# Substitutions in a nanobody against a YgiT-type zinc finger protein

The target is a bacterial YgiT-type zinc finger domain-containing protein, possibly a single domain of it.

Target sequence: MLCDICGSEGVKVRQITRTYGKGKDLLVIENIPVITCTHCGESYLTAETLHRIQQIKTNRKNLAVERPVEVASFGS

Starting nanobody (VHH) binder, numbered sequentially rather than by an antibody scheme: QLQLVESGGGLVQAGGSMRLSCAASGTTGLYSTGWHRQAPGKQRELVAKIEGGPIGYDDSVKGRFTISRDNTKNTVYLQMNSLKVEDTAVYYCAAEEDDDDFRTYWGQGTQVTVSS

Structure prediction before any mutation:
Amino acid sequence: MLCDICGSEGVKVRQITRTYGKGKDLLVIENIPVITCTHCGESYLTAETLHRIQQIKTNRKNLAVERPVEVASFGS
Amino acid sequence: QLQLVESGGGLVQAGGSMRLSCAASGTTGLYSTGWHRQAPGKQRELVAKIEGGPIGYDDSVKGRFTISRDNTKNTVYLQMNSLKVEDTAVYYCAAEEDDDDFRTYWGQGTQVTVSS
């Protein structure tokens, strides 16, 4: 698998979790694959991953499931 | 209110290079910035994006286009090299703010025409 940035071999994939929005509109997207190149050190997302993130953000009612989460406010 | 103003488009020969700029104003912080394009008769498509850190490119532009951001000028650039006729489109700057990253703001677009 070649790096999308520099063209070198030797990429590693890691998964991250990101949150979007806030409060009652909070959306969590888990297992986002981020690619890091061992040669140039850049971290990047594939076009497919970027497209998928946008699909989830725009169609969350069909693509996300509700789960209970604990929320703590720093100031309370 | 966040405003995005693109510049740098125009006519260029195939194989040539061009740099687009997008100046952002009216915001305290941007989560994401990116470029999309819309060719005649087609839907607007992603070209390149800085998604809160990691960068991503559409497969059709990998190795030819480079997105970058200058935080001191609050400006996003798209360096386009090895241009092809199929890159002809209106290019739109897009951004999402830190405080409201579900809402995408769009610029007015700048025409890029690649002649053979």

All structures and outcomes here are computed predictions, and none has been checked by experiment.

## 1. E96->G

Would the nanobody's E96->G variant bind the target weaker than the starting design, or stronger?

Weaker, the prediction says. E96, in CDR3, forms a salt bridge with target K57. Glycine has no side chain to pair with that lysine, and the variant has no reliable placement on the target. The starting design remains the running best.

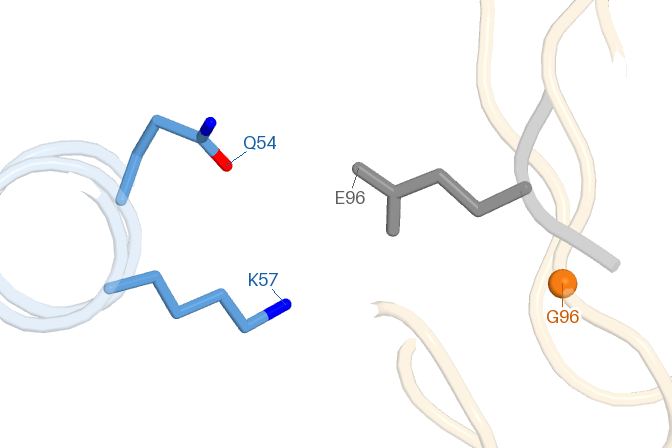
E96->G beside target Q54 and K57, with the old side chain in gray, the new residue in orange and target residues in blue. These views use one predicted model apiece and draw its polar contacts as dashes; only those that persist from model to model count as bonds in the text.

## 2. G52->T, Y57->I and D58->E

Could G52->T, Y57->I and D58->E together weaken the interaction with the target?

Yes, they are predicted to weaken it greatly. In the running best's CDR2, Y57 rests against target I5, while G52 grazes target R18 and D58 grazes target A47. No dependable complex emerges for the variant, and the loss cannot be assigned to any one substitution. All three are dropped.

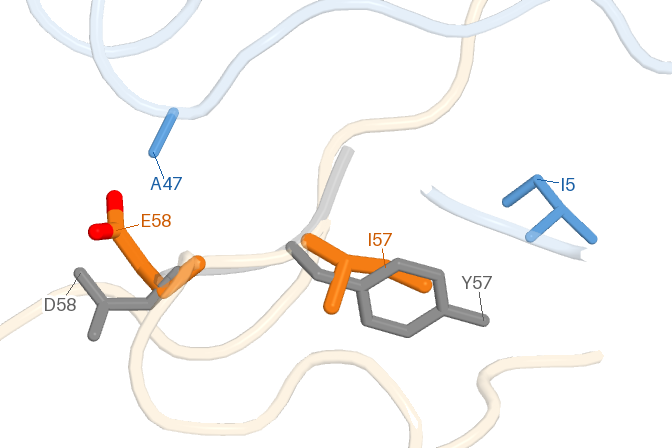
Y57->I and D58->E near target I5 and A47, with the variant overlaid on the earlier design's pose.

## 3. I55->F

What consequence does I55->F have for binding to the target?

Predicted binding becomes weaker. I55, in CDR2, hydrogen-bonds through its backbone to the backbone of target S43 and L45. Phenylalanine could in principle do the same, yet the variant's placement is uncertain. The larger ring may disturb the alignment of the two backbones. I55 stays.

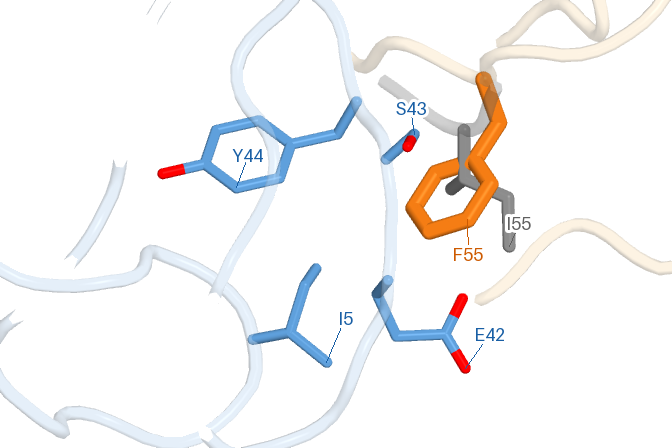
I55->F with target I5, E42, S43 and Y44.

## 4. G29->S

Would the G29->S variant bind the target weaker than the running best, or stronger?

Probably neither; the two are computed to be roughly equal. Neither glycine nor serine makes lasting contact with the target from this CDR1 position. A salt bridge appears between binder D99 and target K22 without evident benefit, and the running best is unchanged.

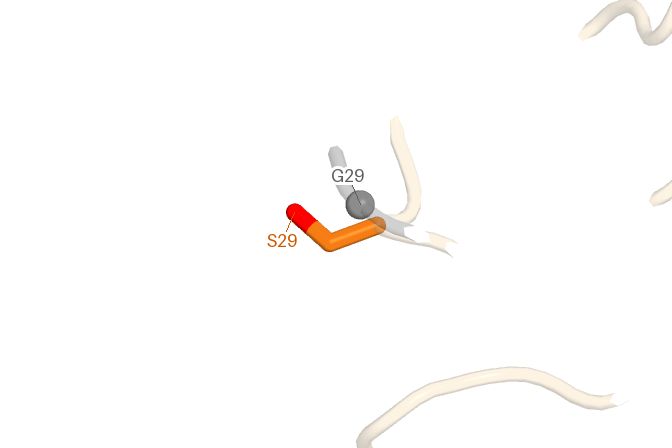
G29->S, with no target residue near enough to be drawn.

## 5. G52->A, G56->A and Y57->F

Could G52->A, G56->A and Y57->F together weaken the interaction?

Yes, a large loss is expected. In CDR2, G52 lightly touches target R18, G56 brushes target L45 and L50, and Y57 leans on target I5. The variant adds a methyl group at each glycine, removes the tyrosine hydroxyl, and finds no convincing fit. Crowding is plausible, but the substitutions are not separated, and none is kept.

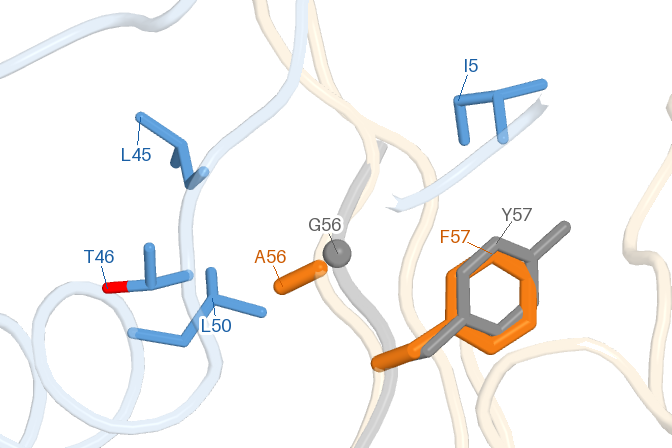
Y57->F and G56->A overlaid on the earlier design's pose, near target I5, L45, T46 and L50.

## 6. P54->G

What consequence does P54->G have for binding?

Modelled binding becomes much weaker. The ring of P54, in CDR2, lies against target Y44 and L45, whereas the glycine variant cannot be placed with confidence. Glycine removes nonpolar surface and loosens the backbone, and either effect could contribute. P54 stays.

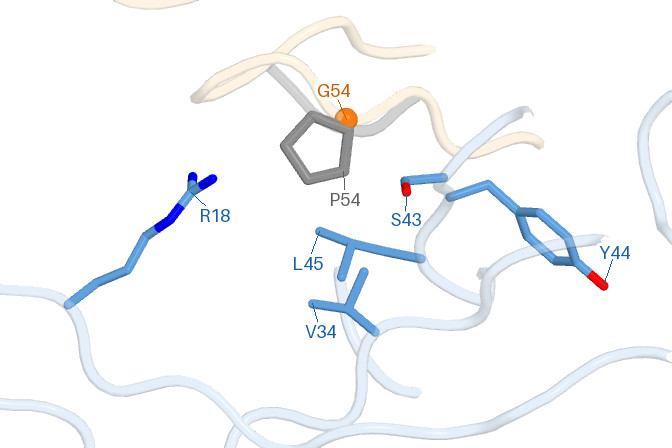
P54->G overlaid on the earlier design's pose, with target R18, V34, S43, Y44 and L45.

## 7. G56->L

Would the G56->L variant bind weaker than the running best, or stronger?

Far weaker, according to the prediction. Binder G56 only skims target L45 and L50. Although these nonpolar neighbours might seem to suit leucine, no well-defined complex results. There is probably too little room, or CDR2 needs a backbone shape that favors glycine. G56 is retained.

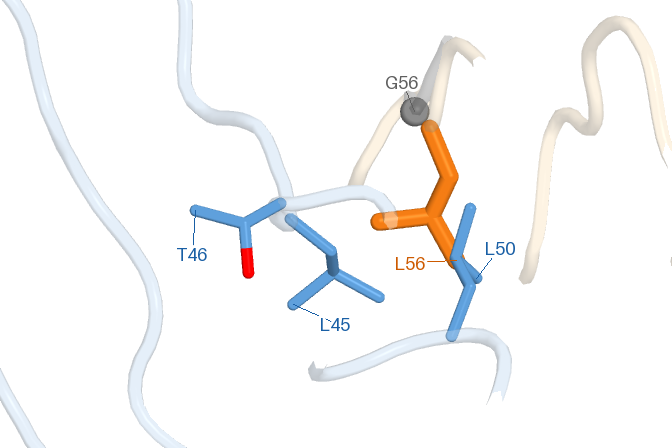
G56->L overlaid on the earlier design's pose, beside target L45, T46 and L50.

## 8. E96->Q

Could E96->Q weaken the interaction with the target?

Yes, it is predicted to weaken it sharply. Glutamine has about the size of glutamate and can still hydrogen-bond, but it cannot form the salt bridge with target K57. The variant has no reliable binding arrangement, which suggests that the negative charge itself matters. E96 stays.

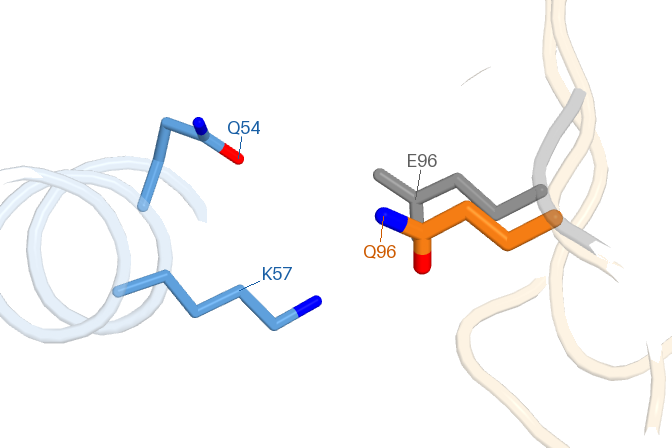
E96->Q beside target Q54 and K57.

## 9. E96->R

What consequence does E96->R have for binding?

Computed binding becomes much weaker, and the variant's position on the target is unresolved. Arginine replaces the acidic partner of target K57 with a positive charge that would probably repel it. Glycine, glutamine and arginine all point to a need for an acid here, so E96 is kept.

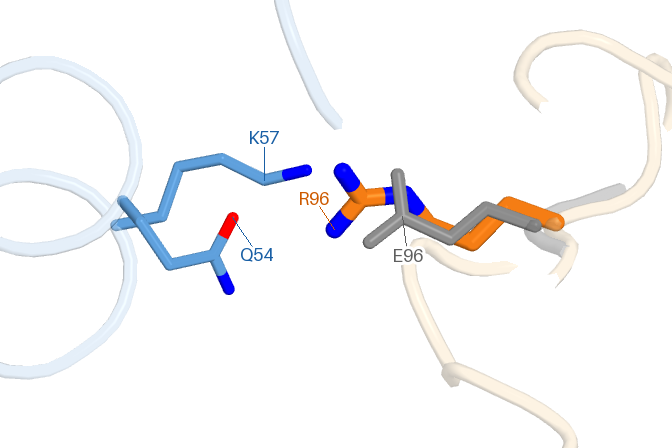
E96->R overlaid on the earlier design's pose, beside target Q54 and K57.

## 10. E51->D, E97->P and D101->P

Would the variant with E51->D, E97->P and D101->P bind weaker than the running best, or stronger?

Stronger, the prediction says, and it becomes the running best. In CDR2, D51 keeps the backbone hydrogen bond to target R18 and the contact with target L50, and adds a salt bridge with that arginine. It gives up glutamate's hydrogen bond to target Y20 and packing against target L45.

In CDR3, position 97 has no steady contact with the target before or after. P101 keeps the contact with target Y20 and the backbone hydrogen bond to target K57, and rests against target G21 where aspartate made a hydrogen bond. Elsewhere, binder I55 loses its backbone bond to target S43, and binder K49 comes near the like-charged target K57. The prolines may stiffen CDR3 in a useful shape, but no single substitution can be credited.

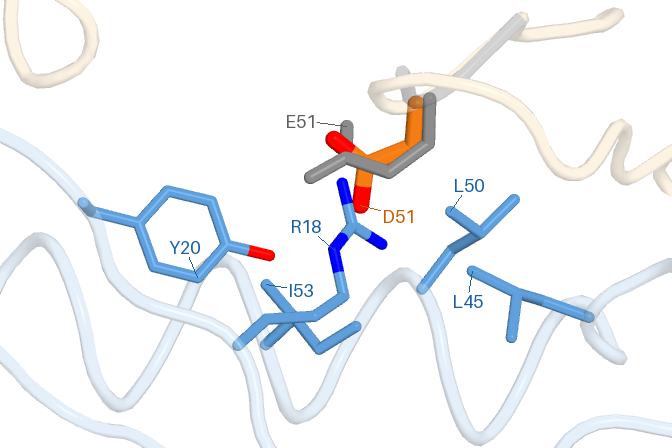
E51->D among target R18, Y20, L45, L50 and I53.

## 11. Y57->I

Could Y57->I on its own weaken the interaction?

Yes, it is expected to. Binder Y57 sits against target I5, whereas isoleucine makes only glancing contact with target I5, L45 and A47. The broad ring probably covers this patch better than a short, branched side chain. Binder K49 is no longer close to target K57, but that does not compensate, and Y57 stays.

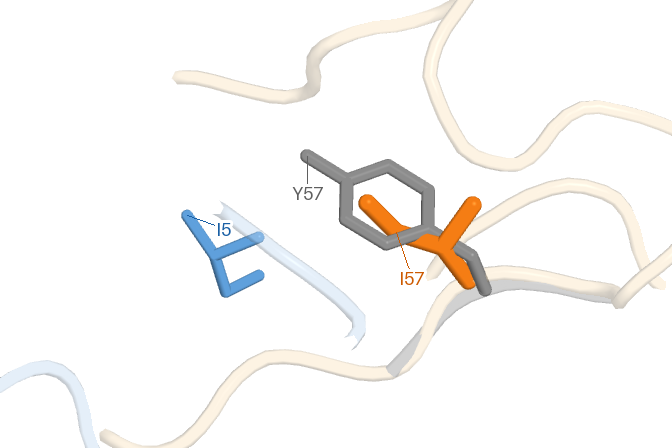
Y57->I beside target I5.

## 12. I55->L, D58->I and P101->S

What consequence do I55->L, D58->I and P101->S have for binding?

Predicted binding becomes far weaker. In the running best, I55 pairs backbones with target L45, D58 grazes target A47, and P101 engages target Y20, G21 and K57. The variant yields no trustworthy complex. With CDR2 and CDR3 changed together, the cause stays open, and all three substitutions are discarded.

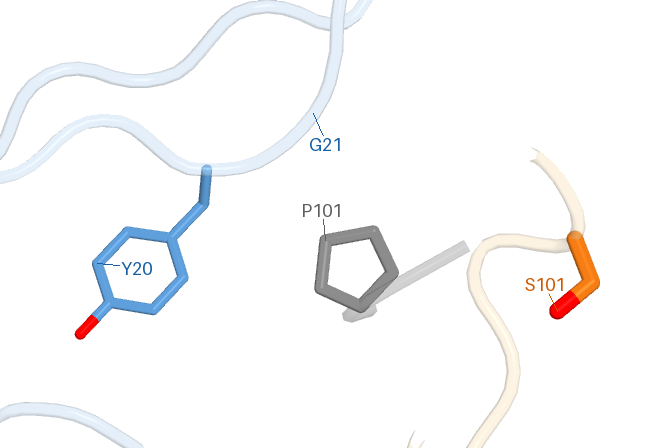
P101->S overlaid on the earlier design's pose, near target Y20 and G21.

## 13. G29->S and D51->E

Would the variant with G29->S and D51->E bind weaker than the running best, or stronger?

Stronger, as modelled, and both substitutions are carried forward. Binder S29 makes no lasting target contact. The restored E51 trades the salt bridge with target R18 for a hydrogen bond to target Y20 and packing against target L45. Binder G52 gains a backbone hydrogen bond to target R18, and binder I55 again pairs with target S43.

Since G29->S alone is neutral in variant 4, glutamate's longer reach is the likelier cause, although the background differs. This design also differs from variant 4 only by P97 and P101, which suggests that the prolines, taken together, help.

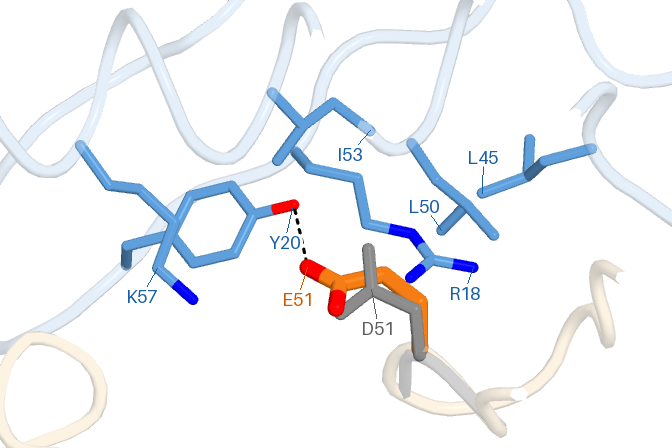
D51->E among target R18, Y20, L45, L50, I53 and K57.

## 14. Y31->D and E51->R

Could Y31->D and E51->R together weaken the interaction?

Yes, the predicted loss is large. Y31, in CDR1, hydrogen-bonds to target R18 and lies against target Y20, while binder E51 fits among target R18, Y20, L45 and L50. The variant settles into no clear arrangement. An arginine near target R18 could bring repulsion and crowding, and aspartate offers little packing surface, but their effects cannot be separated. Neither is kept.

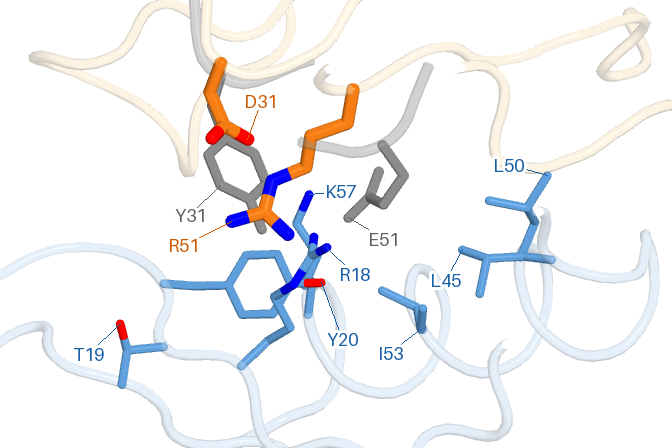
E51->R and Y31->D overlaid on the earlier design's pose, with target residues including R18, Y20, L45, L50 and K57.

## 15. P54->L

What consequence does P54->L have for binding?

Predicted binding becomes stronger, and L54 joins the running best. Proline touches target Y44 and L45, whereas leucine lies against target V34, S43 and L45. Reaching the nonpolar valine seems to outweigh the loss of the backbone bond between binder I55 and target S43. Together with the glycine result, this suggests that nonpolar bulk matters more here than proline's rigidity.

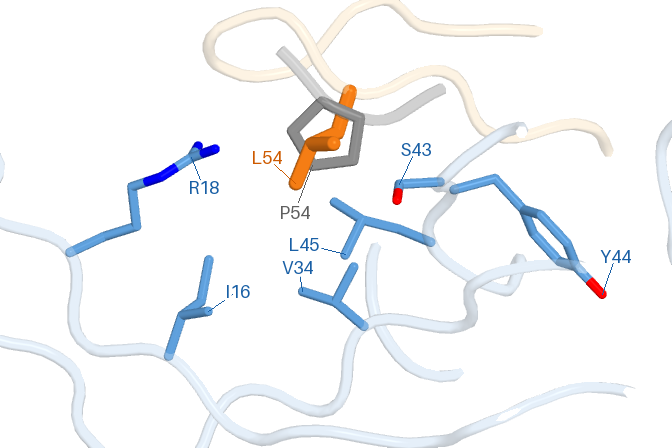
P54->L with target I16, R18, V34, S43, Y44 and L45.

## 16. Y31->Q

Would the Y31->Q variant bind weaker than the running best, or stronger?

Stronger, by prediction, so Q31 is carried forward. Glutamine preserves the packing against target Y20 and hydrogen-bonds to target K57 in place of target R18. Binder E51 also gains contact with target I53, and binder K49 is no longer close to the like-charged target K57. A slimmer, flexible polar side chain may let this region fit together better.

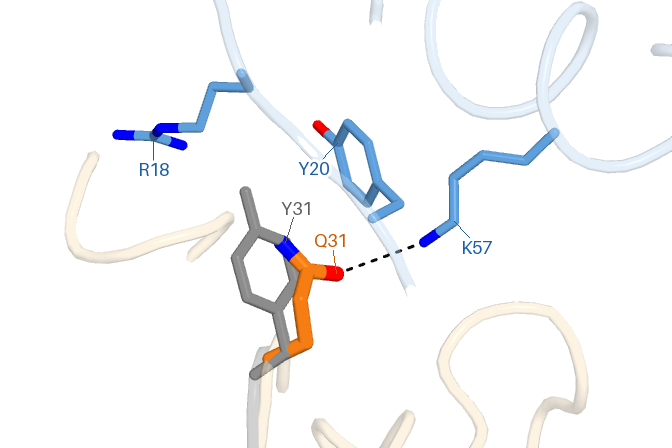
Y31->Q beside target R18, Y20 and K57.

## 17. L54->I

Could L54->I weaken the interaction with the target?

Unlikely; computed binding stays similar. Isoleucine keeps the contacts with target V34 and L45 and touches target Y44 instead of S43, while binder K49 again approaches target K57. Either aliphatic side chain appears to cover this patch adequately. The running best keeps L54.

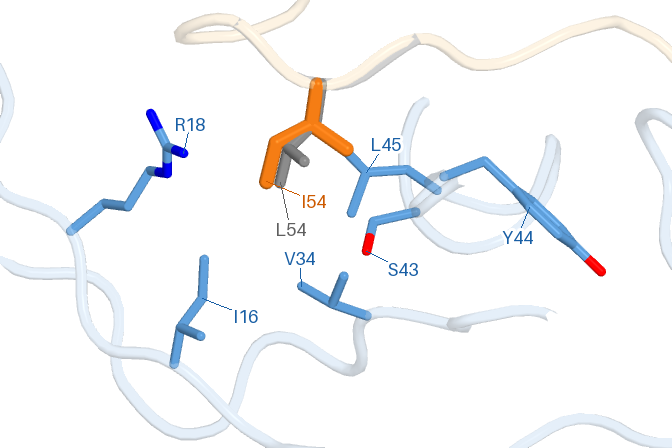
L54->I with target I16, R18, V34, S43, Y44 and L45.

## 18. G56->S

What consequence does G56->S have for binding?

Modelled binding becomes weaker. Where glycine only brushes target L45 and L50, serine packs against them and hydrogen-bonds to the backbone of target L45, T46 and A47. However, binder Q31 and K49 lose their hydrogen bonds to target K57 and Q54, respectively, and binder E51 loses contact with target I53. Making room for even a small side chain may shift the binder, so that local gains cost more elsewhere. G56 stays.

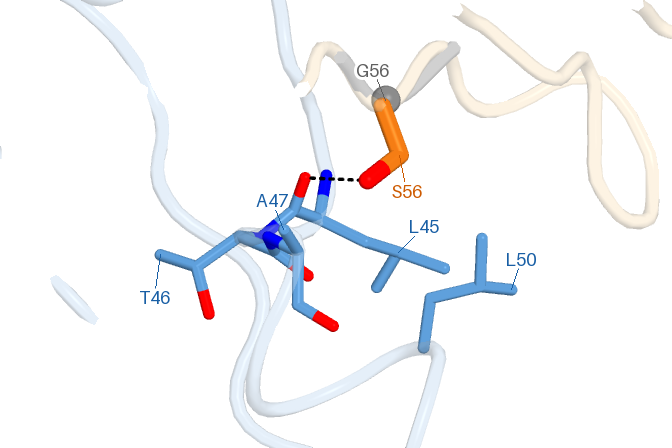
G56->S beside target L45, T46, A47 and L50.

## 19. I55->W

Would the I55->W variant bind weaker than the running best, or stronger?

Much weaker, the prediction says. Tryptophan preserves the backbone pairing with target L45 and adds packing against target I5 and Y44, so the contacts do not explain the loss. As with phenylalanine, a large aromatic side chain seems poorly tolerated here, and I55 is retained.

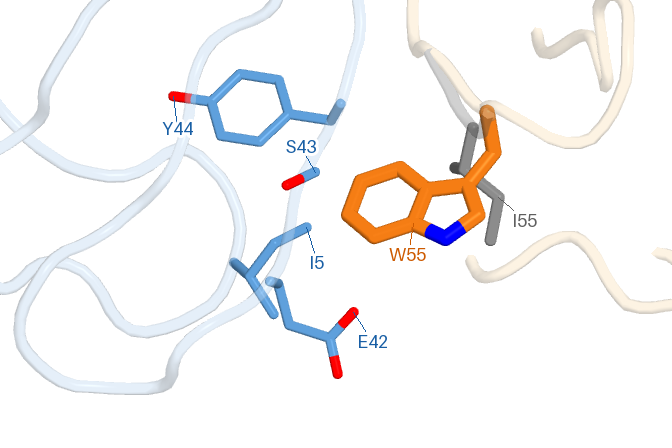
I55->W with target I5, E42, S43 and Y44.

## The overall best design

Variant 16 is the overall best and is predicted to bind far better than the starting design, with a confidently modelled interface. It carries G29->S, Y31->Q, P54->L, E97->P and D101->P, with position 51 back at its original glutamate.

Final sequence: QLQLVESGGGLVQAGGSMRLSCAASGTTSLQSTGWHRQAPGKQRELVAKIEGGLIGYDDSVKGRFTISRDNTKNTVYLQMNSLKVEDTAVYYCAAEPDDDPFRTYWGQGTQVTVSS

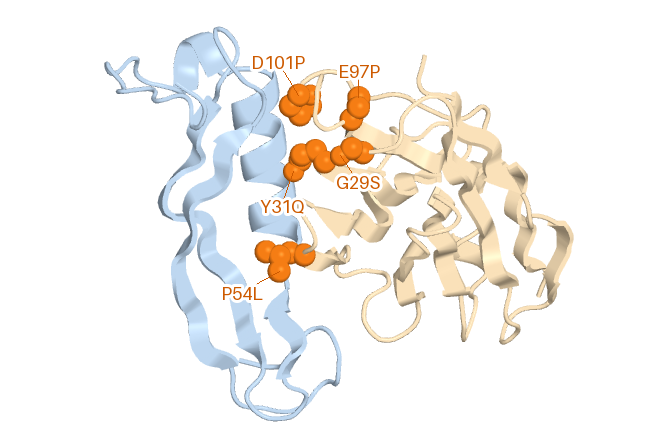
The whole final complex, with the target in pale blue, the binder in pale orange and side chains that differ from the start as orange spheres.

## What this target wants from a binder

In CDR2, the predictions favor a close fit around target L45 and L50. Binder position 54 suits leucine or isoleucine, which reach target V34. Binder I55 supplies backbone pairing with target L45, G56 probably allows close approach, and the ring of Y57 covers target I5. At binder position 51, glutamate appears preferable to aspartate, as it reaches target Y20 while keeping the backbone bond to target R18.

Around target Y20 and K57, the predictions favor a negative charge at binder position 96 and glutamine over tyrosine at position 31. The CDR3 prolines at 97 and 101 appear helpful as a pair, though neither is tested alone. Binder F102 against target Y20 and L27, binder L46 and K49 against target L50, and the salt bridge from binder K62 to target D4 also form part of the interface, but no variant probes them.

The predictions argue against removing or reversing the charge of binder E96, and against glycine at 54, an aromatic ring at 55, a side chain at 56 or isoleucine at 57. They also disfavor combining aspartate at 31 with arginine at 51. Extra contacts alone are a poor guide, since binder S56 and W55 both add them and both lower predicted binding.